The target is a cupin domain-containing protein from a Deltaproteobacteria bacterium, or possibly one domain of it. The site considered here consists mostly of loops, with a few strand residues, and mixes acidic side chains with small nonpolar patches. The binder is a 119-residue nanobody.

Target sequence: MIVRNLNDPEVIRTSYIAHGGALARMVMTSSFLQGMEFLAYAILPPGHEIEEHIDPVEEIYFVLKGRGIMRVEDDEREVRERDAIWIPAGSAHSLRNHTQEKMEILVIAAYPRRR

Starting nanobody: QVQLVESGGGLVQAGGSLRLSCAASGITISNYLLGWYRQAPGKERELVAGISSRRGITYYADSVKGRFTISRDNAKNTVYLQMNSLKPEDTAVYYCAAIDYRETGETYWGQGTQVTVSS

This is the structural model for those sequences.
Amino acid sequence: MIVRNLNDPEVIRTSYIAHGGALARMVMTSSFLQGMEFLAYAILPPGHEIEEHIDPVEEIYFVLKGRGIMRVEDDEREVRERDAIWIPAGSAHSLRNHTQEKMEILVIAAYPRRR
Amino acid sequence: QVQLVESGGGLVQAGGSLRLSCAASGITISNYLLGWYRQAPGKERELVAGISSRRGITYYADSVKGRFTISRDNAKNTVYLQMNSLKPEDTAVYYCAAIDYRETGETYWGQGTQVTVSS
Repeated sequence: MIVRNLNDPEVIRTSYIAHGGALARMVMTSSFLQGMEFLAYAILPPGHEIEEHIDPVEEIYFVLKGRGIMRVEDDEREVRERDAIWIPAGSAHSLRNHTQEKMEILVIAAYPRRR
Repeated sequence: QVQLVESGGGLVQAGGSLRLSCAASGITISNYLLGWYRQAPGKERELVAGISSRRGITYYADSVKGRFTISRDNAKNTVYLQMNSLKPEDTAVYYCAAIDYRETGETYWGQGTQVTVSS
């Protein structure tokens, strides 16, 4: 069993700025994940955004705390704590923290499989 | 009934060009997330190029960036992949995909077209 805590030194060392405005950490990666690419944790400070981009992976954003404006392709809506957002592989997407409180999300990613 | 039909594959020498077409029926492609995937023998299917449903934002895998161009013609309900400067490592079956990102999450796949690049 492999367990990672957000405050583990090996997780904190992965810290980076994602897509112009999110403070992200890689909690688990494809170094041992077999079908998933990663599980990440991200903080979006007030007024910051994950700028619009496209990834080759599909993603889930799970909102742990706060609210934001999520866009996937031509769909835009407010998202909030305990929402799960599916982001198809190859989709243009962004998330903006339009509030005065920090937003926290989990990001789960995998390459799409033929079904 | 949704159908995606790829065409334009074949055998080509390294450095050559091919243009793939994907004709759609049963959907209006302007409402869908469109992409080209490829699968070489013994490998997993990978996203090669994608184009957003409306904004013309494109994605390219690093291995094809600068050589491949995705485009669409909404009037013909068709998506294209222009492949230039082809390499033997581009050899694969190429699949067109359309994703209903708004309602069902369903992905429609074409049957694939073989591209073979000889050295």

Residues are numbered sequentially along each chain, without an antibody numbering scheme. All structures and outcomes here are computed predictions, untested in the laboratory.

At the start, the nanobody's CDR1 and CDR3 meet the target around E73 and P88, while CDR2 reaches from E52–P56 across to E73 and D74. Each trial edits the parent, meaning the best design so far.

## Trial 1: I57L

Making I57L in CDR2 gives a predicted gain. Isoleucine rests against target E52 and I54, whereas leucine keeps only the E52 contact. Nearby, binder S52 gains a hydrogen bond to target E73, and binder R54 takes over the salt bridge to target E52 from R55. The benefit may come from this resettling of the loop. I57L is carried forward.

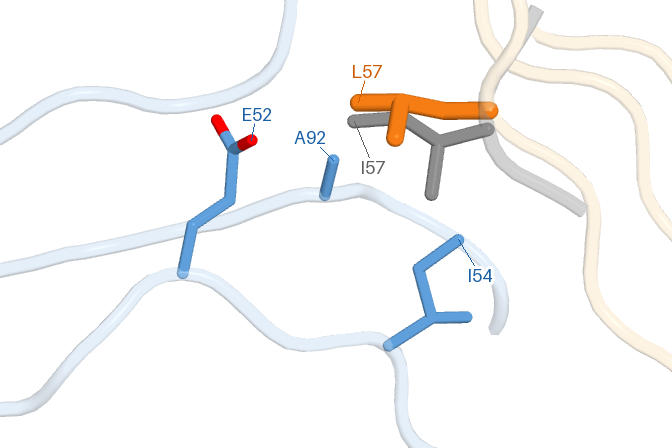
I57L beside target E52, I54 and A92, with the old side chain gray, the new one orange and target residues blue. In every panel, a dashed line is a polar contact in that particular model; some don't hold up in repeat predictions, and the text doesn't count them.

## Trial 2: R102Y

The CDR3 edit R102Y is expected to hurt badly. Arginine forms salt bridges with target D74 and D75, and with tyrosine the model cannot place the nanobody reliably. This acidic patch probably needs a positive partner.

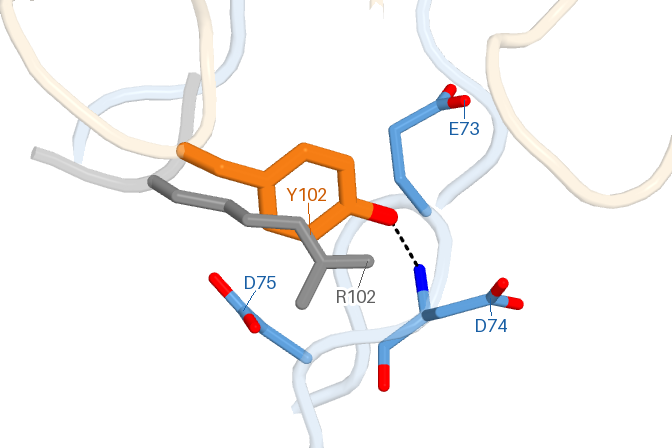
R102Y with target E73, D74 and D75.

## Trial 3: D100L

With D100L in CDR3, predicted affinity decreases. The aspartate has no stable contact with the target, and leucine only grazes target W86. Among other shifts, binder S52 loses its hydrogen bond to E73 and binder L33 leaves P88, so the effect may be indirect.

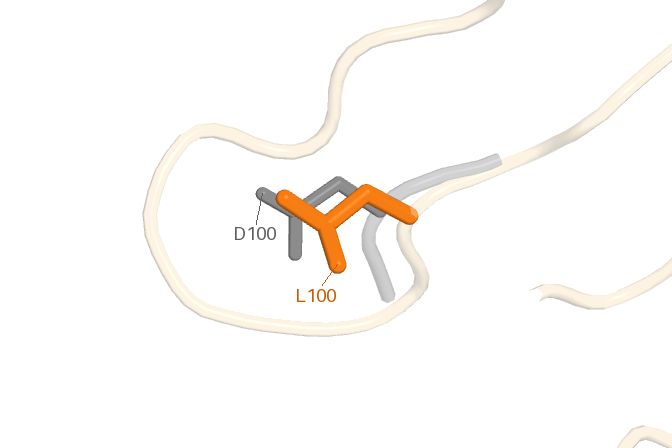
D100L, with no target residue near enough to be drawn.

## Trial 4: Y101Q

Y101Q, also in CDR3, brings a large predicted loss. The tyrosine lies against target E73, and the glutamine variant has no dependable binding arrangement. A flexible amide may be a poor substitute for the broad, flat ring.

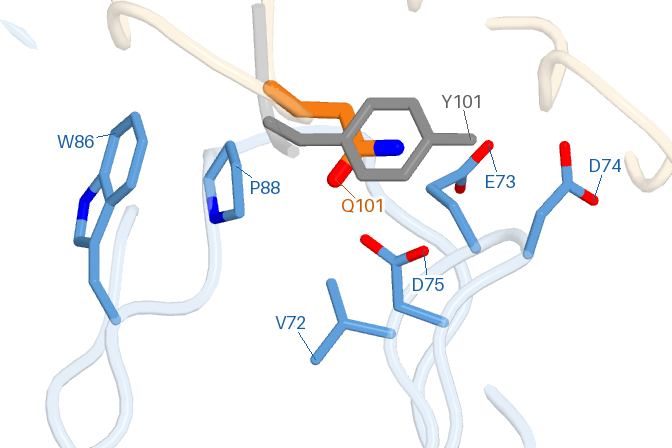
Y101Q near target V72–D75, W86 and P88.

## Trial 5: Y101K

The Y101K variant is predicted to bind far worse. Lysine might seem suited to target E73, but once it replaces the tyrosine resting there, the model settles on no clear complex. Opposite charge apparently cannot make up for the lost side chain.

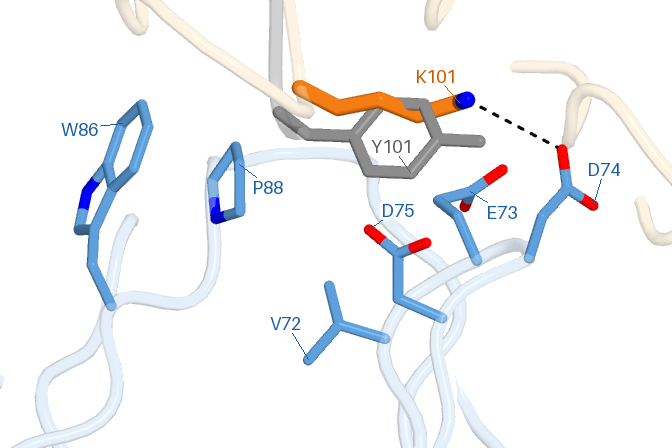
Y101K among target V72–D75, W86 and P88.

## Trial 6: S52K

In CDR2, S52K is far inferior by the score. Serine hydrogen-bonds to target E73, while lysine leaves the nanobody's placement uncertain. The longer side chain likely has too little room.

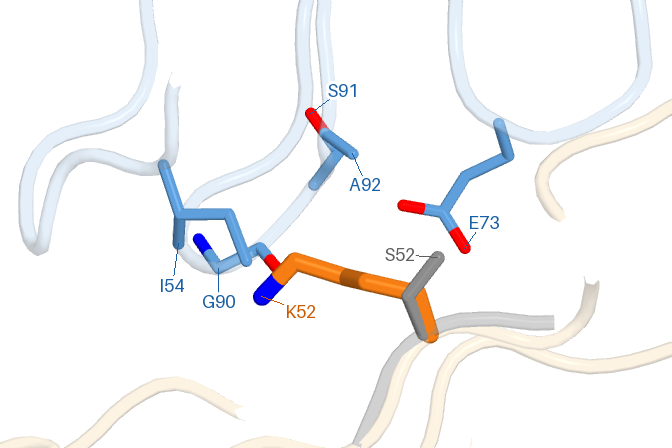
S52K laid onto the parent's pose, with target I54, E73 and G90–A92.

## Trial 7: Y101L

Predicted affinity decreases sharply with Y101L. The tyrosine's contact with target E73 gives way to a complex too uncertain to interpret. Hydrophobic bulk alone does not seem to be enough here.

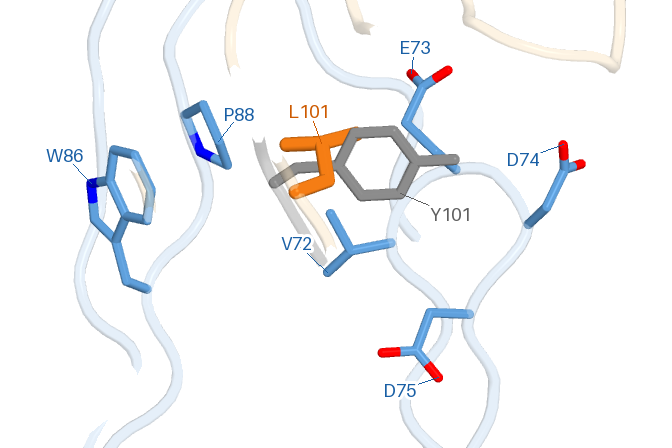
Y101L with target V72–D75, W86 and P88.

## Trial 8: L33Y

L33Y in CDR1 is expected to hurt considerably. Leucine nestles against target P88, G90 and S91, but tyrosine yields no trustworthy placement. A large ring probably crowds this turn of the target.

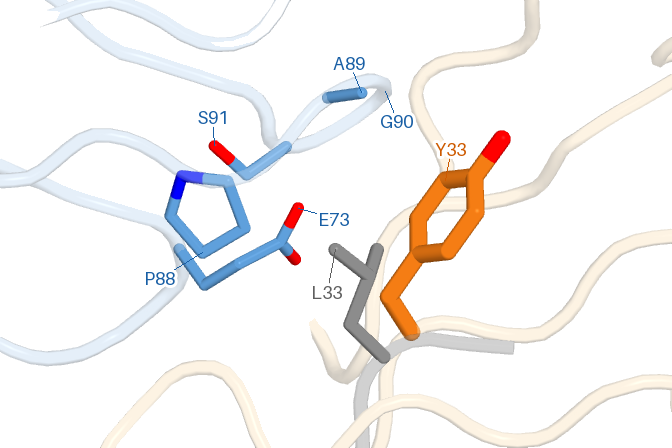
L33Y next to target E73 and P88–S91.

## Trial 9: D100T

For D100T, the result is a large predicted loss. The aspartate makes no lasting target contact, yet the threonine variant cannot be docked convincingly. Contacts do not explain this, though with both replacements faring worse, aspartate may help shape CDR3.

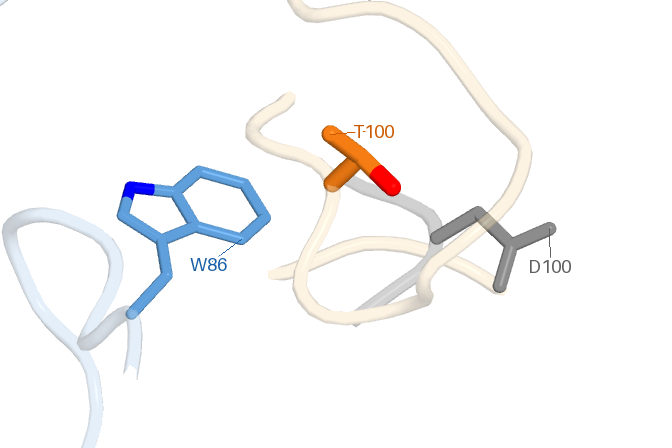
D100T and target W86.

## Trial 10: Y101F

Y101F is inferior to the parent by the score. Phenylalanine still lies against target E73, but binder S53 loses its hydrogen bond to D74 and the CDR2 salt bridges rearrange. The loss is smaller than with glutamine, lysine or leucine, suggesting that the ring does much of the work and the hydroxyl adds to it.

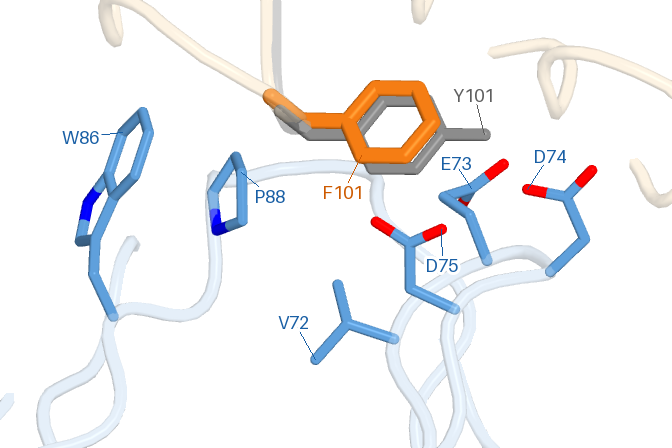
Y101F alongside target V72–D75, W86 and P88.

## Trial 11: S53T

The CDR2 edit S53T is expected to help. Like serine, threonine hydrogen-bonds to target E73 and D74 and has a backbone hydrogen bond to E73. Binder R102 loses its salt bridge to D74, so the contacts offer no clear reason for the gain. The added methyl may steady the hydroxyl. S53T joins I57L in the parent.

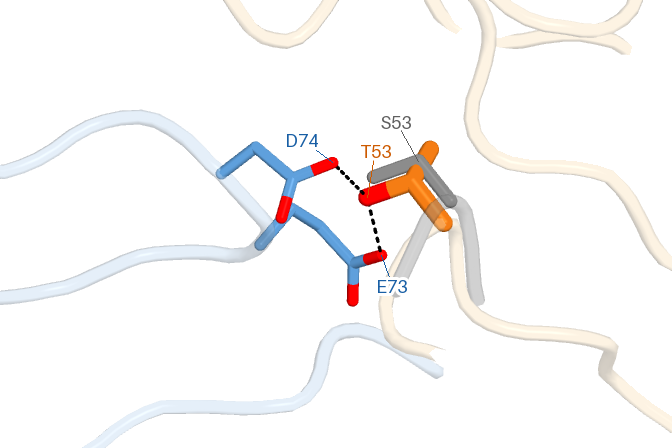
S53T facing target E73 and D74.

## Trial 12: L33P

With L33P, the nanobody is predicted to bind better. Leucine touches target P88, G90 and S91, while proline sits against E73 and S91. Binder L47 now meets target P56, T53 presses against E73, and L57 reaches H53, although binder S52 and R54 give up contacts. A compact, rigid residue may let the surfaces fit more closely, consistent with the result for bulky tyrosine. L33P is kept.

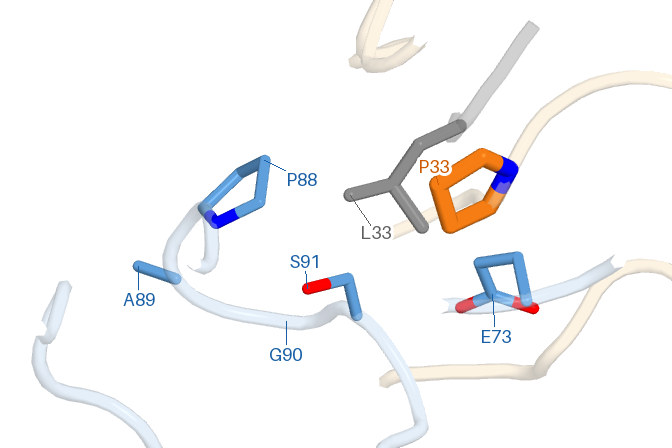
L33P beside target E73 and P88–S91.

## Trial 13: T53R

Predicted affinity decreases with T53R. Arginine retains the backbone hydrogen bond to target E73 and forms a salt bridge with D74, but threonine's side-chain hydrogen bonds to both are gone. A short hydroxyl-bearing residue seems to suit this acidic pair better than a long charged one.

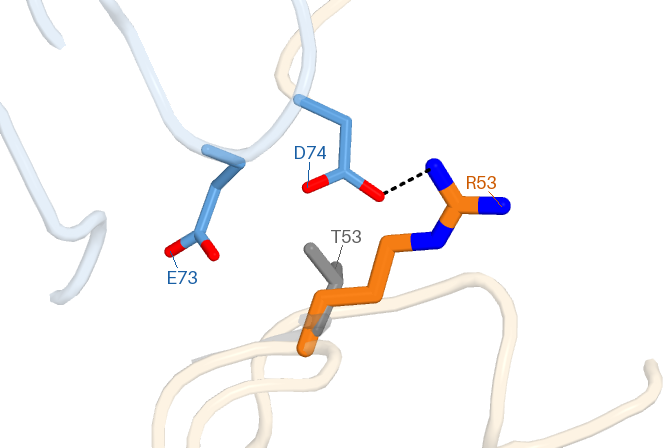
T53R with target E73 and D74.

## Trial 14: Y59E

Y59E in CDR2 produces a large predicted loss. Tyrosine covers target I54 and P56, whereas glutamate touches only I54. The likely costs are less nonpolar contact and an added negative charge near an acidic surface.

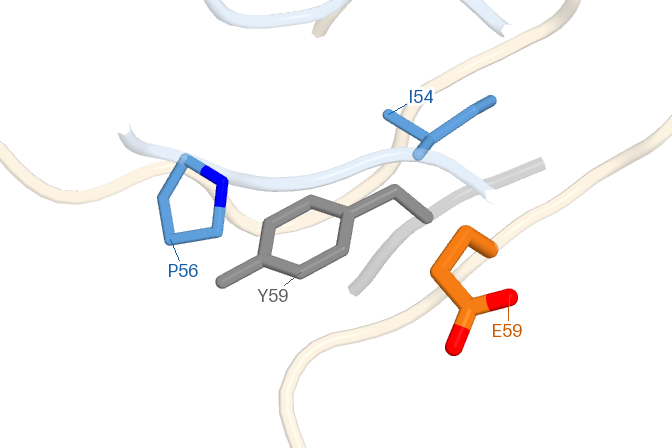
Y59E against target I54 and P56.

## Trial 15: L57Q

The L57Q variant is predicted to bind worse. In this parent, leucine contacts target E52, H53 and I54. Glutamine loses H53 but adds a hydrogen bond to the backbone of E52. That bond apparently does not repay the loss of leucine's nonpolar fit.

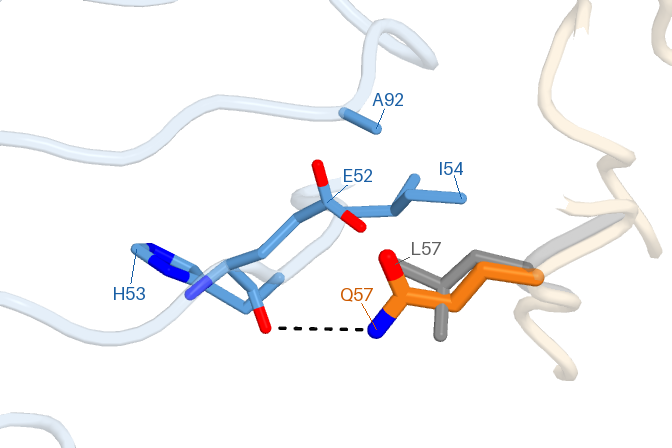
L57Q near target E52–I54 and A92.

## Trial 16: T107K

T107K in CDR3 is expected to hurt. Threonine has no consistent target contact, and lysine merely brushes target P112. Meanwhile binder P33 parts from S91 and Y101 from P88, so the edit may disturb the main interface from its edge.

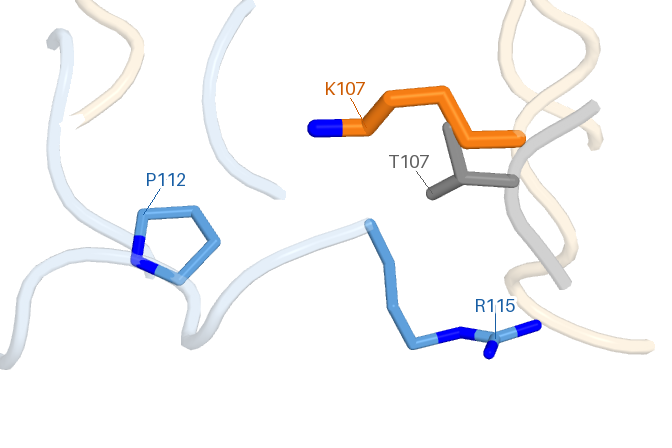
T107K with target P112 and R115.

## Trial 17: Y101H

By the score, Y101H is far inferior. Tyrosine now spans target V72, E73, D75 and P88 and hydrogen-bonds to the backbone of D74. Histidine keeps only the E73 contact, though binder R102 regains its salt bridge to D74. The smaller, more polar ring seems unable to fill the space.

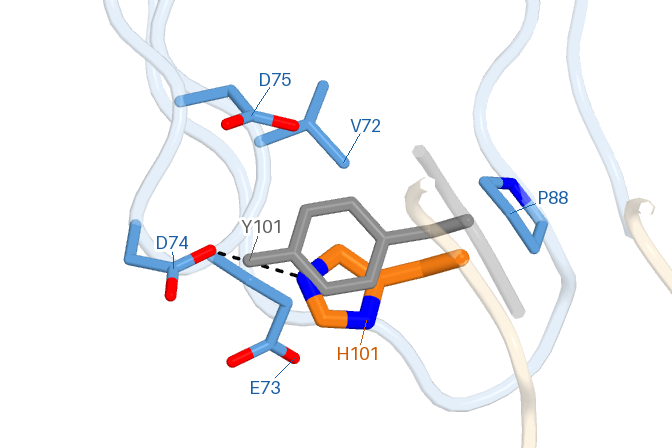
Y101H among target V72–D75 and P88.

## Trial 18: S52Q

S52Q causes a steep decrease in predicted affinity. In this parent, serine lightly touches target I54, E73 and A92, while glutamine rests against A92. As with lysine, a longer side chain probably fits poorly in this space.

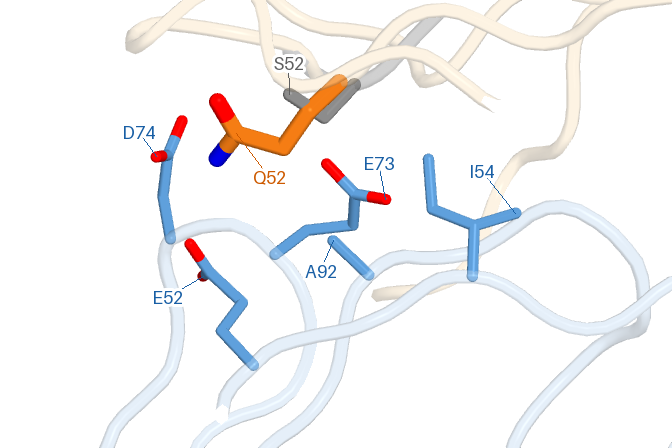
S52Q with target E52, I54, E73, D74 and A92.

## The resulting design

The best design carries L33P, S53T and I57L. It is predicted to bind far better than the starting nanobody, with moderate confidence in the modelled interface.

Final nanobody: QVQLVESGGGLVQAGGSLRLSCAASGITISNYPLGWYRQAPGKERELVAGISTRRGLTYYADSVKGRFTISRDNAKNTVYLQMNSLKPEDTAVYYCAAIDYRETGETYWGQGTQVTVSS

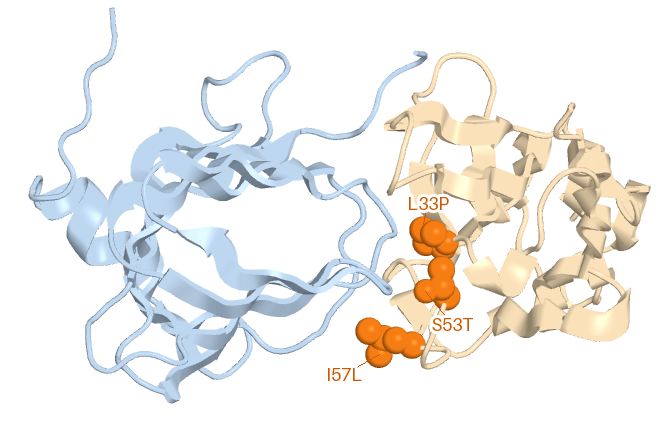
The final complex, with the target pale blue, the binder pale orange and the changed side chains as orange spheres.

## What this target wants

The predictions favor a binder centered on the target's acidic E73–D75 stretch. Binder Y101 lies across it and is preferred to every replacement tried, with phenylalanine the least costly. Position 53 favors a short hydroxyl-bearing side chain, preferably threonine, to hydrogen-bond with E73 and D74, while R102 supplies a positive partner for D75.

Around this center, the predictions favor compact proline at binder position 33, against target E73 and S91, and small serine at position 52. Along the target's E52–P56 loop, they favor leucine at binder position 57 and tyrosine at 59, with binder R55 pairing with target E52.

Edits to avoid include enlarging binder position 52, placing a bulky aromatic at 33, and trading the nonpolar contacts at 57 and 59 for an amide or an acid. D100 and T107 are best retained despite making no steady contact. Although the site is acidic, adding positive charge at 52, 53, 101 or 107 is predicted to hurt, which suggests that fit matters more here than extra charge.